Recognition of a Streptomyces anti-sigma factor antagonist by a nanobody

The target is an anti-sigma factor antagonist from Streptomyces, or possibly one domain of it, and the binder is a nanobody of 124 residues.

Target sequence: MTPPANPHARTRSSGRFTVVEVTGEIDLATADLLAEHLDAASRRETPDVLVDLRRVEFFDCSGLRALCRAEERARRGGGRLRLVVEGRAVRRLLVAARLTDRFPPLAEIPGEEPEFEE

Starting nanobody: QVQLQESGGGLVQPGGSLRLSCAASGRTDSDPTAGWFRQAPGKGREFVASIIWISDHTDYTDSVKGRFTISRDNAKNTMYLQMNNLKPEDTATYYCARSSSLVGILKEEDFDHWGQGTQVTVSS

Folding the sequences together gives this model.
């Protein structure tokens, strides 16, 4: 079941991928809104989840907790969860948390046209 | 504020085991790193073990590697230190601590919140 979009998360399909698009600020007050979508995406049979963080405005350890829980669930279901990341803020957070081996970032969603940024 | 309370200390013979607990009350969700330090009489506090809460990445001081295991239970908001094959040189007051920093935390000054300490004594 795909949850309805909320101010911080929207789930869509892209070929074989389940894409969770993340926007706004993810912190302790909002991480549950992200977690709702991540939980649904990661519970699918053999999930192949891409979490698109390219448009997020702020992301902290509460968001990382949600990602880690969802990644573990996806892996236990025989699938995977990967991140699409642009810019340095999320990358630095992953390095500091020692999560870069677990979440090697992708620059774009595979098989889609790249986003154009100014 | 965060309050930390250690428990599980005691007297044990060399080669024995103890499990220390560190229960947190209050808000800990902004403190991504937890650790254990110890202080022997006449010495400064020294780093023992740390865990990054969200990744379970652990670090240990060399003298305890293979003997001590740090772990956590999120549901109970509690951190543990399993200490096996204890030696007289492990005798110390053990402190749990929490830090808001994620980067390579091996020093006392990097931790923001401290427990009161629990005594571990290893002797014949």

The site on the target combines helical residues, including Cys61, Leu64, Arg65, Arg92, Leu93, Ala96 and Ala97, with the loop residues Leu28, Arg98 and Leu99. It thus offers nonpolar surface alongside several arginines. The nanobody meets it with three loops, CDR1, CDR2 and CDR3. Numbering is sequential along each chain and follows no antibody scheme.

All structures and effects described here are computed, and none has been confirmed by experiment. Each candidate is made from, and compared with, the best design so far, called the parent. Substitutions are always in the nanobody.

The first candidate changes serine 55 to phenylalanine and histidine 57 to serine, both in CDR2. Ser55 donates a hydrogen bond to the backbone of the target's Ala97 and rests against Leu99, while His57 packs and hydrogen-bonds with Arg98. Predicted binding is weaker, and the parent stays. No reliable complex emerges. Phenylalanine lacks a hydroxyl and serine has a shorter reach than histidine, so either may break a polar link to the target's loop.

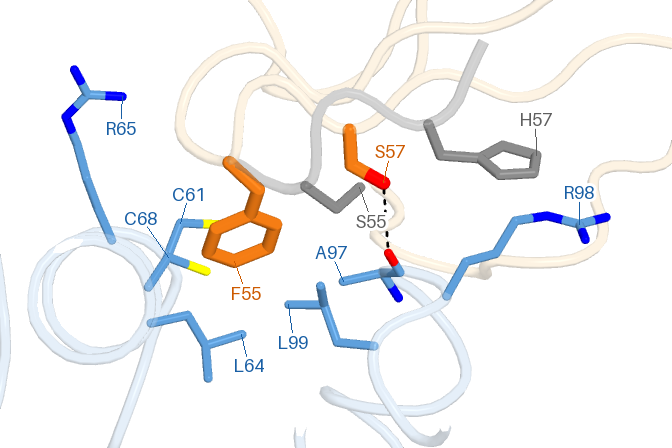
Serine 55 to phenylalanine and histidine 57 to serine near the target's Ala97, Arg98 and Leu99, with old side chains gray, new ones orange and target residues blue. The close-ups each come from a single predicted structure, whose polar contacts are dashed; the text counts only contacts that most of the models share.

The next candidate pairs proline 32 to alanine in CDR1 with isoleucine 54 to valine in CDR2. Both original residues touch the target's Cys61, and Ile54 also meets Leu64, Arg65 and Ala97. Predicted affinity increases, and this becomes the parent. Ala32 only grazes Cys61 and Arg65, while Val54 keeps Leu64 and Arg65. Smaller side chains may let the loops settle more comfortably against the helix, though neither substitution can be credited alone.

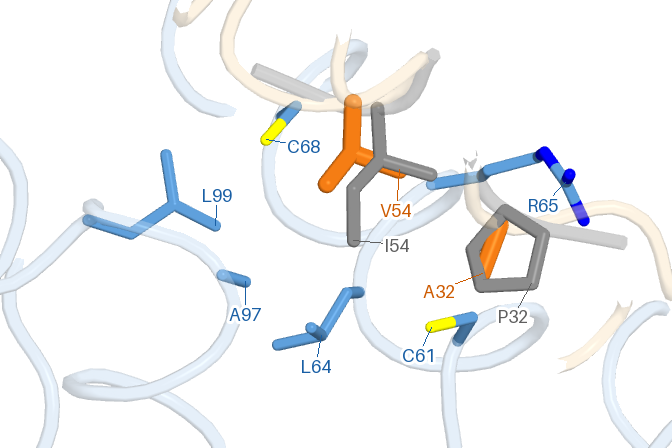
Proline 32 to alanine and isoleucine 54 to valine beside the target's Cys61, Leu64 and Arg65.

Isoleucine 52 to serine in CDR2 is then combined with leucine 102 to valine in CDR3. In this parent Ile52 lies against the target's Ala97, and Leu102 against Cys61, Ala96 and Ala97. The candidate is predicted to bind much worse and is set aside. Its position on the target is uncertain. A small polar serine plausibly leaves the nonpolar surface at Ala97 poorly covered.

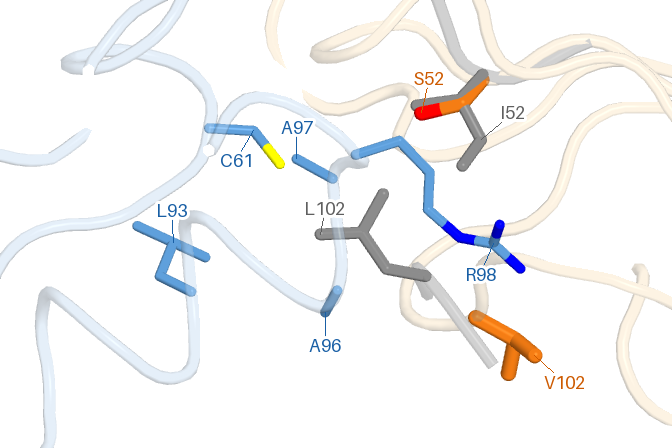
Isoleucine 52 to serine and leucine 102 to valine, overlaid on the parent's pose near the target's Cys61, Ala96 and Ala97.

Leucine 102 to valine returns alongside valine 103 to phenylalanine. Leu102 covers the target's Cys61, Ala96 and Ala97, whereas its neighbor Val103 has no stable contact. The calculation favors the pair, and both are carried forward. Val102 keeps the same partners, Phe103 reaches the target's Arg92, Leu93 and Ala96, and the nanobody's Val54 picks up Leu99. An aromatic ring suits both leucine and the aliphatic stem of arginine, which probably explains the gain. Since valine is tolerated here, Ser52 becomes the likelier cause of the preceding loss.

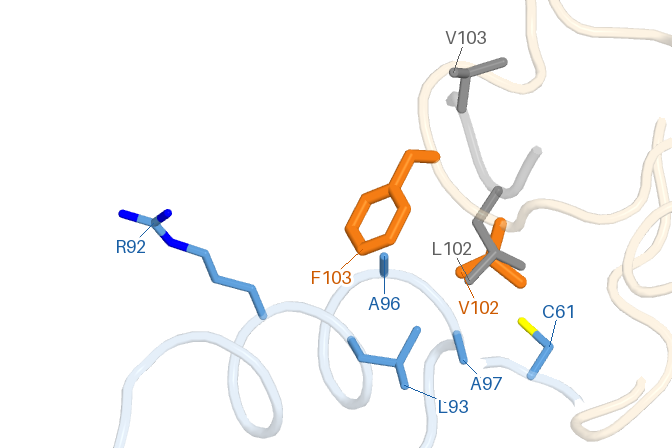
Leucine 102 to valine and valine 103 to phenylalanine with the target's Cys61, Arg92, Leu93, Ala96 and Ala97.

Another candidate makes aspartate 29 to leucine in CDR1 and valine 102 to isoleucine. Asp29 has a backbone hydrogen bond with the target's Arg65, and Val102 sits on Cys61, Ala96 and Ala97. Predicted affinity decreases sharply, so the parent is retained. The complex is too uncertain to assign contacts. Removing a negative charge near arginine may be costly, or isoleucine may fit poorly where valine sits.

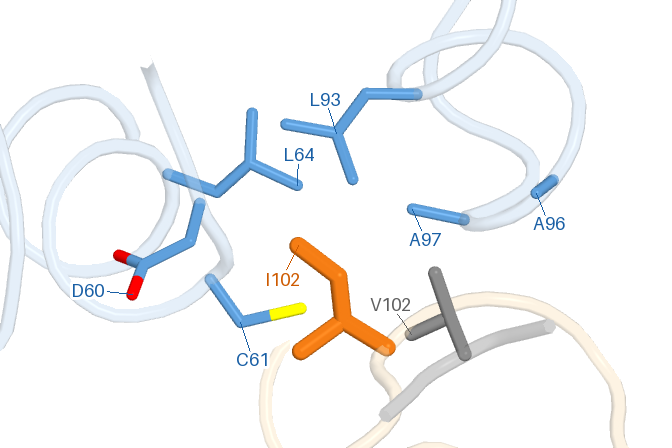
Valine 102 to isoleucine, overlaid on the parent's pose near the target's Cys61, Ala96 and Ala97.

Isoleucine 52 to tyrosine comes next, with serine 100 to leucine in CDR3. Ile52 contacts the target's Ala97, and Ser100 just brushes Cys61. This candidate is strongly disfavored by the calculation and is dropped. It finds no dependable binding position. Both replacements add bulk, which may be hard to accommodate so near the target.

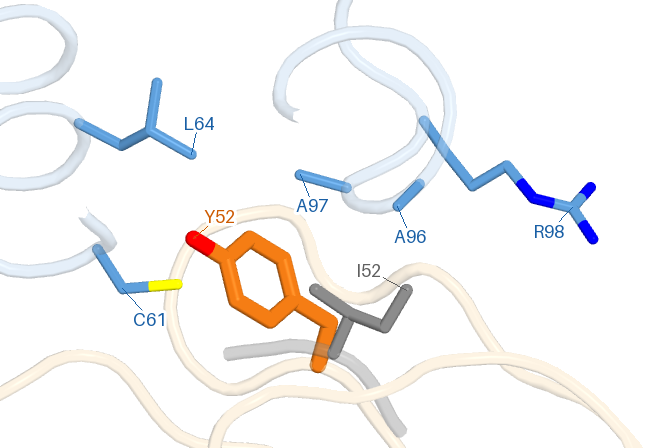
Isoleucine 52 to tyrosine, overlaid on the parent's pose near the target's Ala96, Ala97 and Arg98.

Isoleucine 52 to valine and valine 102 to alanine each shorten a side chain that touches the target's Ala97, with Val102 also meeting Cys61 and Ala96. Predicted binding is much weaker, and the parent stands. Val52 still reaches Ala97, but Ala102 loses steady contact, and the nanobody's Phe103 now touches Cys61 and Ala97. Alanine appears too small for this patch, and the neighboring ring does not seem to compensate, although Val52 may share the blame.

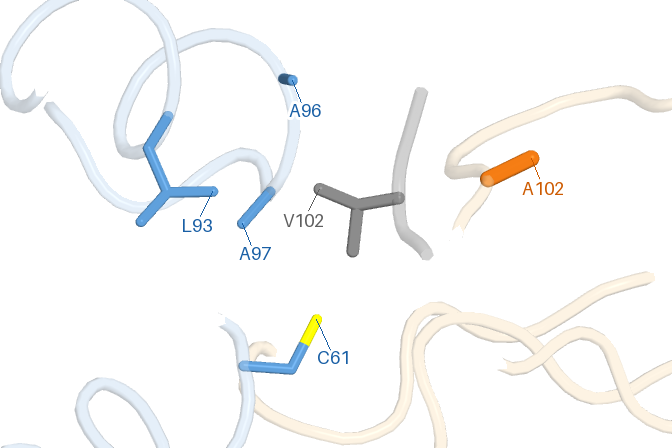
Valine 102 to alanine beside the target's Cys61, Ala96 and Ala97.

The following candidate changes threonine 33 to valine in CDR1 and tryptophan 53 to leucine in CDR2. Neither original residue is in steady contact with the target. It is predicted to bind better and becomes the parent. The new residues also stay off the target. Elsewhere, Val54 packs against the target's Leu64, while Asp31 loses a backbone hydrogen bond with Arg65 and Ser55 loses its packing against Arg98. These shifts do not explain the gain, which may come from altered loop shape.

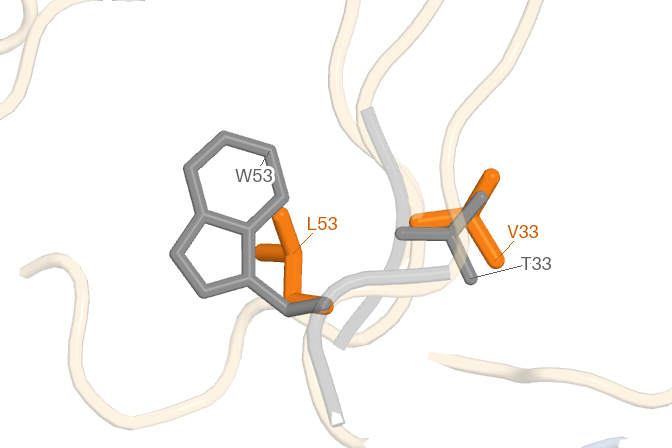
Threonine 33 to valine and tryptophan 53 to leucine, with no target residue near enough to be drawn.

In CDR3, phenylalanine 103 to serine is paired with isoleucine 105 to threonine. Phe103 covers the target's Arg92, Leu93 and Ala96, while Ile105 has no regular partner. Predicted affinity decreases, and neither substitution is kept. Neither Ser103 nor Thr105 engages the target consistently, so the missing ring is the likely cause.

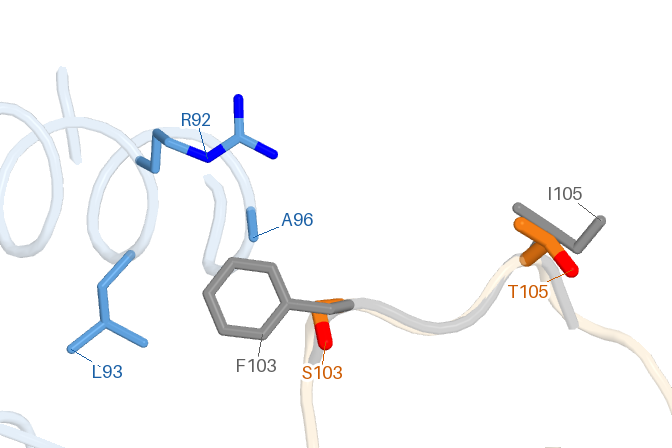
Phenylalanine 103 to serine and isoleucine 105 to threonine near the target's Arg92, Leu93 and Ala96.

In CDR1, aspartate 31 to glutamine accompanies alanine 32 to methionine. Asp31 skims the target's Arg65, and Ala32 now rests on Cys61. The candidate is predicted to bind far worse, leaving the parent unchanged. Gln31 still only skims Arg65, and Met32 packs on Cys61 and Arg65. Ser55 regains the target's Arg98, but Asp29 loses Leu28, and Val54 loses Leu64 and Arg65. The long methionine may gain its own contact by displacing those of its neighbors.

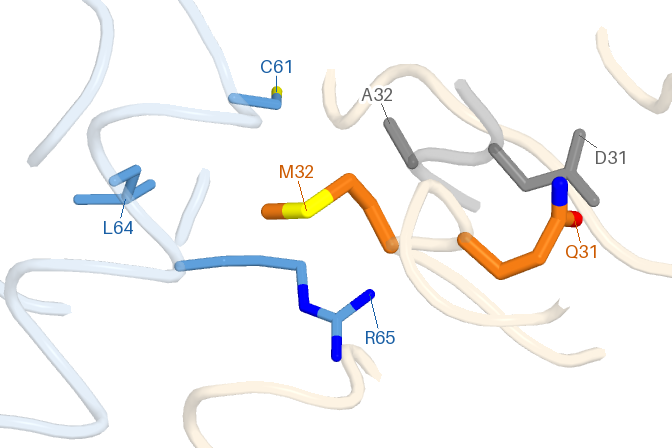
Aspartate 31 to glutamine and alanine 32 to methionine beside the target's Cys61, Leu64 and Arg65.

Isoleucine 52 to leucine is next tried with histidine 57 to glutamate. Ile52 packs against the target's Ala97, and His57 both packs and hydrogen-bonds with Arg98. The calculation strongly disfavors the pair, and the parent remains. No trustworthy arrangement of the complex is found. Glutamate could in principle pair with arginine, but it may not replace the packing of the histidine ring, and leucine branches differently from isoleucine.

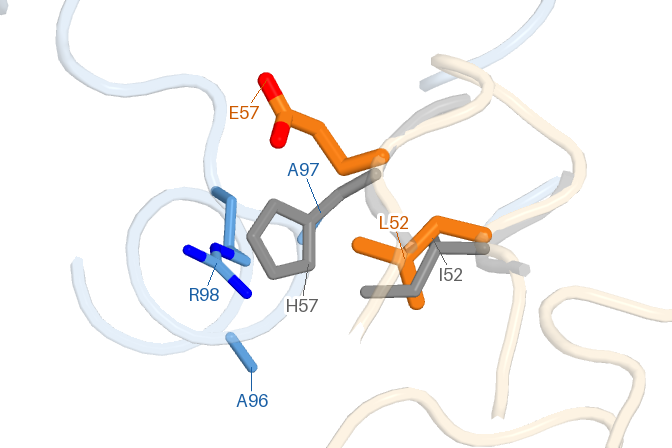
Isoleucine 52 to leucine and histidine 57 to glutamate near the target's Ala96, Ala97 and Arg98.

A further candidate carries aspartate 31 to alanine and phenylalanine 103 to glycine. Asp31 lightly touches the target's Arg65, and Phe103 lies across Arg92, Leu93 and Ala96. Predicted affinity decreases greatly, and the candidate is discarded. Ala31 forms a backbone hydrogen bond with Arg65, but Gly103 holds no steady contact. As with serine, losing the ring probably dominates, and glycine may also loosen the loop.

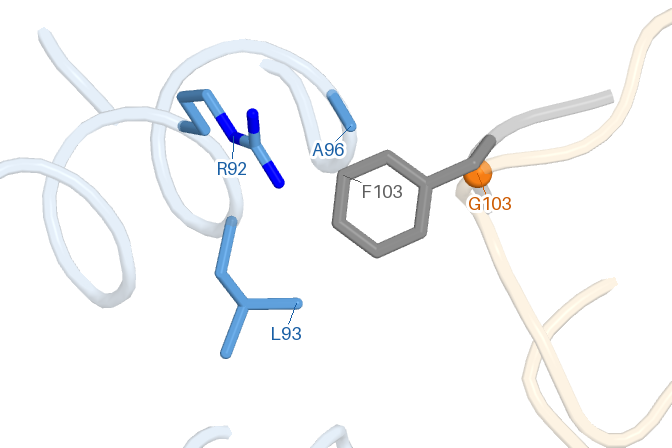
Phenylalanine 103 to glycine beside the target's Arg92, Leu93 and Ala96.

Aspartate 59 to serine in CDR2 is combined with valine 102 to leucine, which restores the starting residue. Asp59 lies at the edge of the target's Arg98, and Val102 on Cys61, Ala96 and Ala97. Predicted binding is weaker, so the parent is kept. Leu102 has the same partners as valine, while Ser59 has no stable contact. Lost attraction to Arg98 is one plausible reason, and a poorer fit of leucine is another.

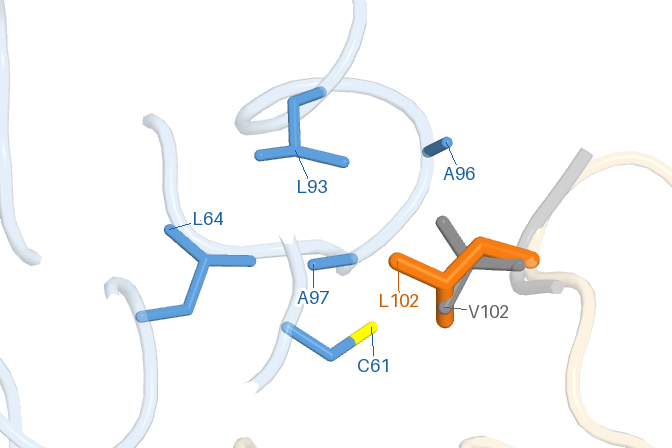
Valine 102 to leucine with the target's Cys61, Ala96 and Ala97.

Aspartate 31 to threonine is then made alone, at a position that only grazes the target's Arg65. Predicted affinity increases, and the candidate becomes the parent. Thr31 touches Arg65 just as lightly, so the contacts offer no explanation. A negative charge here is apparently unnecessary, despite the nearby arginine.

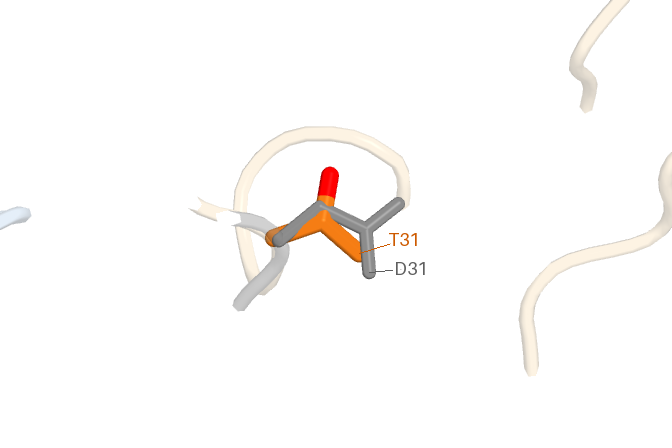
Aspartate 31 to threonine, with no target residue close enough to appear.

Alanine 32 to leucine, also a single substitution, replaces the methyl group resting on the target's Cys61. Predicted binding is far weaker, and alanine stays. Leu32 still touches Cys61, and Thr31 gains a backbone hydrogen bond with Arg65, but Val54 loses Leu64 and Arg65, and Val102 loses Cys61. This echoes the methionine result and suggests that bulk at position 32 holds the other loops off the helix.

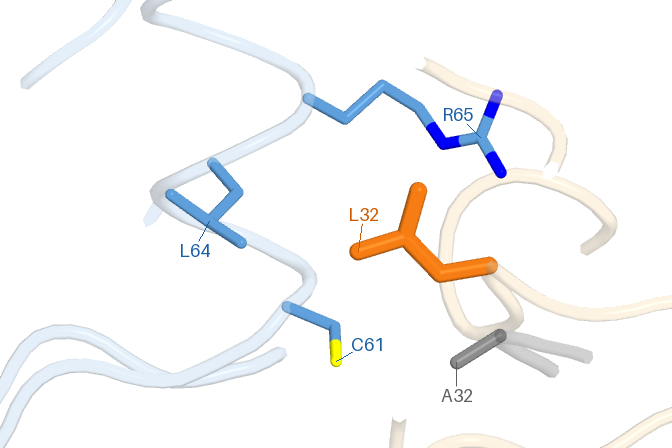
Alanine 32 to leucine beside the target's Cys61, Leu64 and Arg65.

Serine 30 to alanine removes a hydroxyl from a CDR1 residue that brushes the target's Leu28. Predicted affinity is essentially unchanged, and the parent is retained. Ala30 makes the same marginal contact, suggesting that the hydroxyl contributes little.

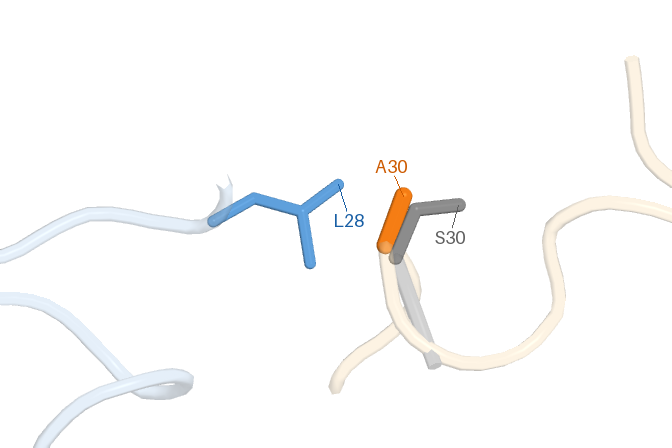
Serine 30 to alanine next to the target's Leu28.

The best design overall is the candidate that introduced Thr31, which also carries Ala32, Val33, Leu53, Val54, Val102 and Phe103. Its modelled interface is confident, and it is predicted to bind far better than the starting nanobody.

Final nanobody: QVQLQESGGGLVQPGGSLRLSCAASGRTDSTAVAGWFRQAPGKGREFVASIILVSDHTDYTDSVKGRFTISRDNAKNTMYLQMNNLKPEDTATYYCARSSSVFGILKEEDFDHWGQGTQVTVSS

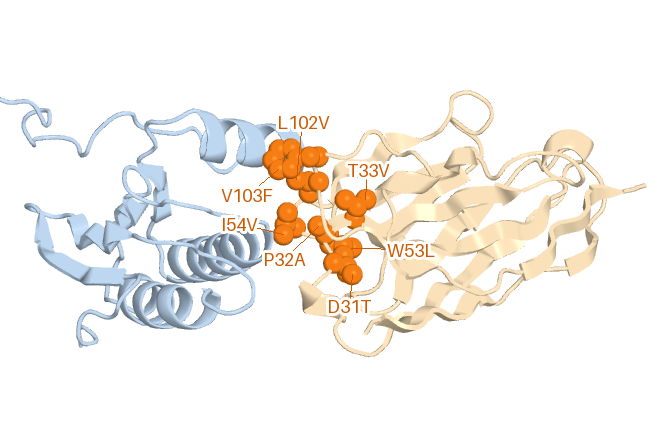
The whole final complex, with the target pale blue, the nanobody pale orange and side chains that differ from the start as orange spheres.

Against this target, the predictions favor a close nonpolar fit bordered by hydrogen bonds. In CDR3, they favor a medium aliphatic residue at position 102, valine in the best design, over the target's Cys61, Ala96 and Ala97, and phenylalanine at 103 over Arg92, Leu93 and Ala96. In CDR2, the preferred arrangement puts Ile52 on the target's Ala97 and Val54 on Leu64 and Arg65, with Ser55 hydrogen-bonding to the Ala97 backbone and His57 to Arg98. In CDR1, it keeps Asp29 at the target's Leu28 and Arg65, threonine at 31, and a small residue at 32 against Cys61.

The calculations argue against bulk at nanobody position 32, alanine at 102, and serine or glycine at 103. Every candidate that replaces Asp29, Ile52, Ser55 or His57 is also disfavored. Apart from leucine at 32, these warnings rest on paired substitutions, so they apply less certainly to any one residue.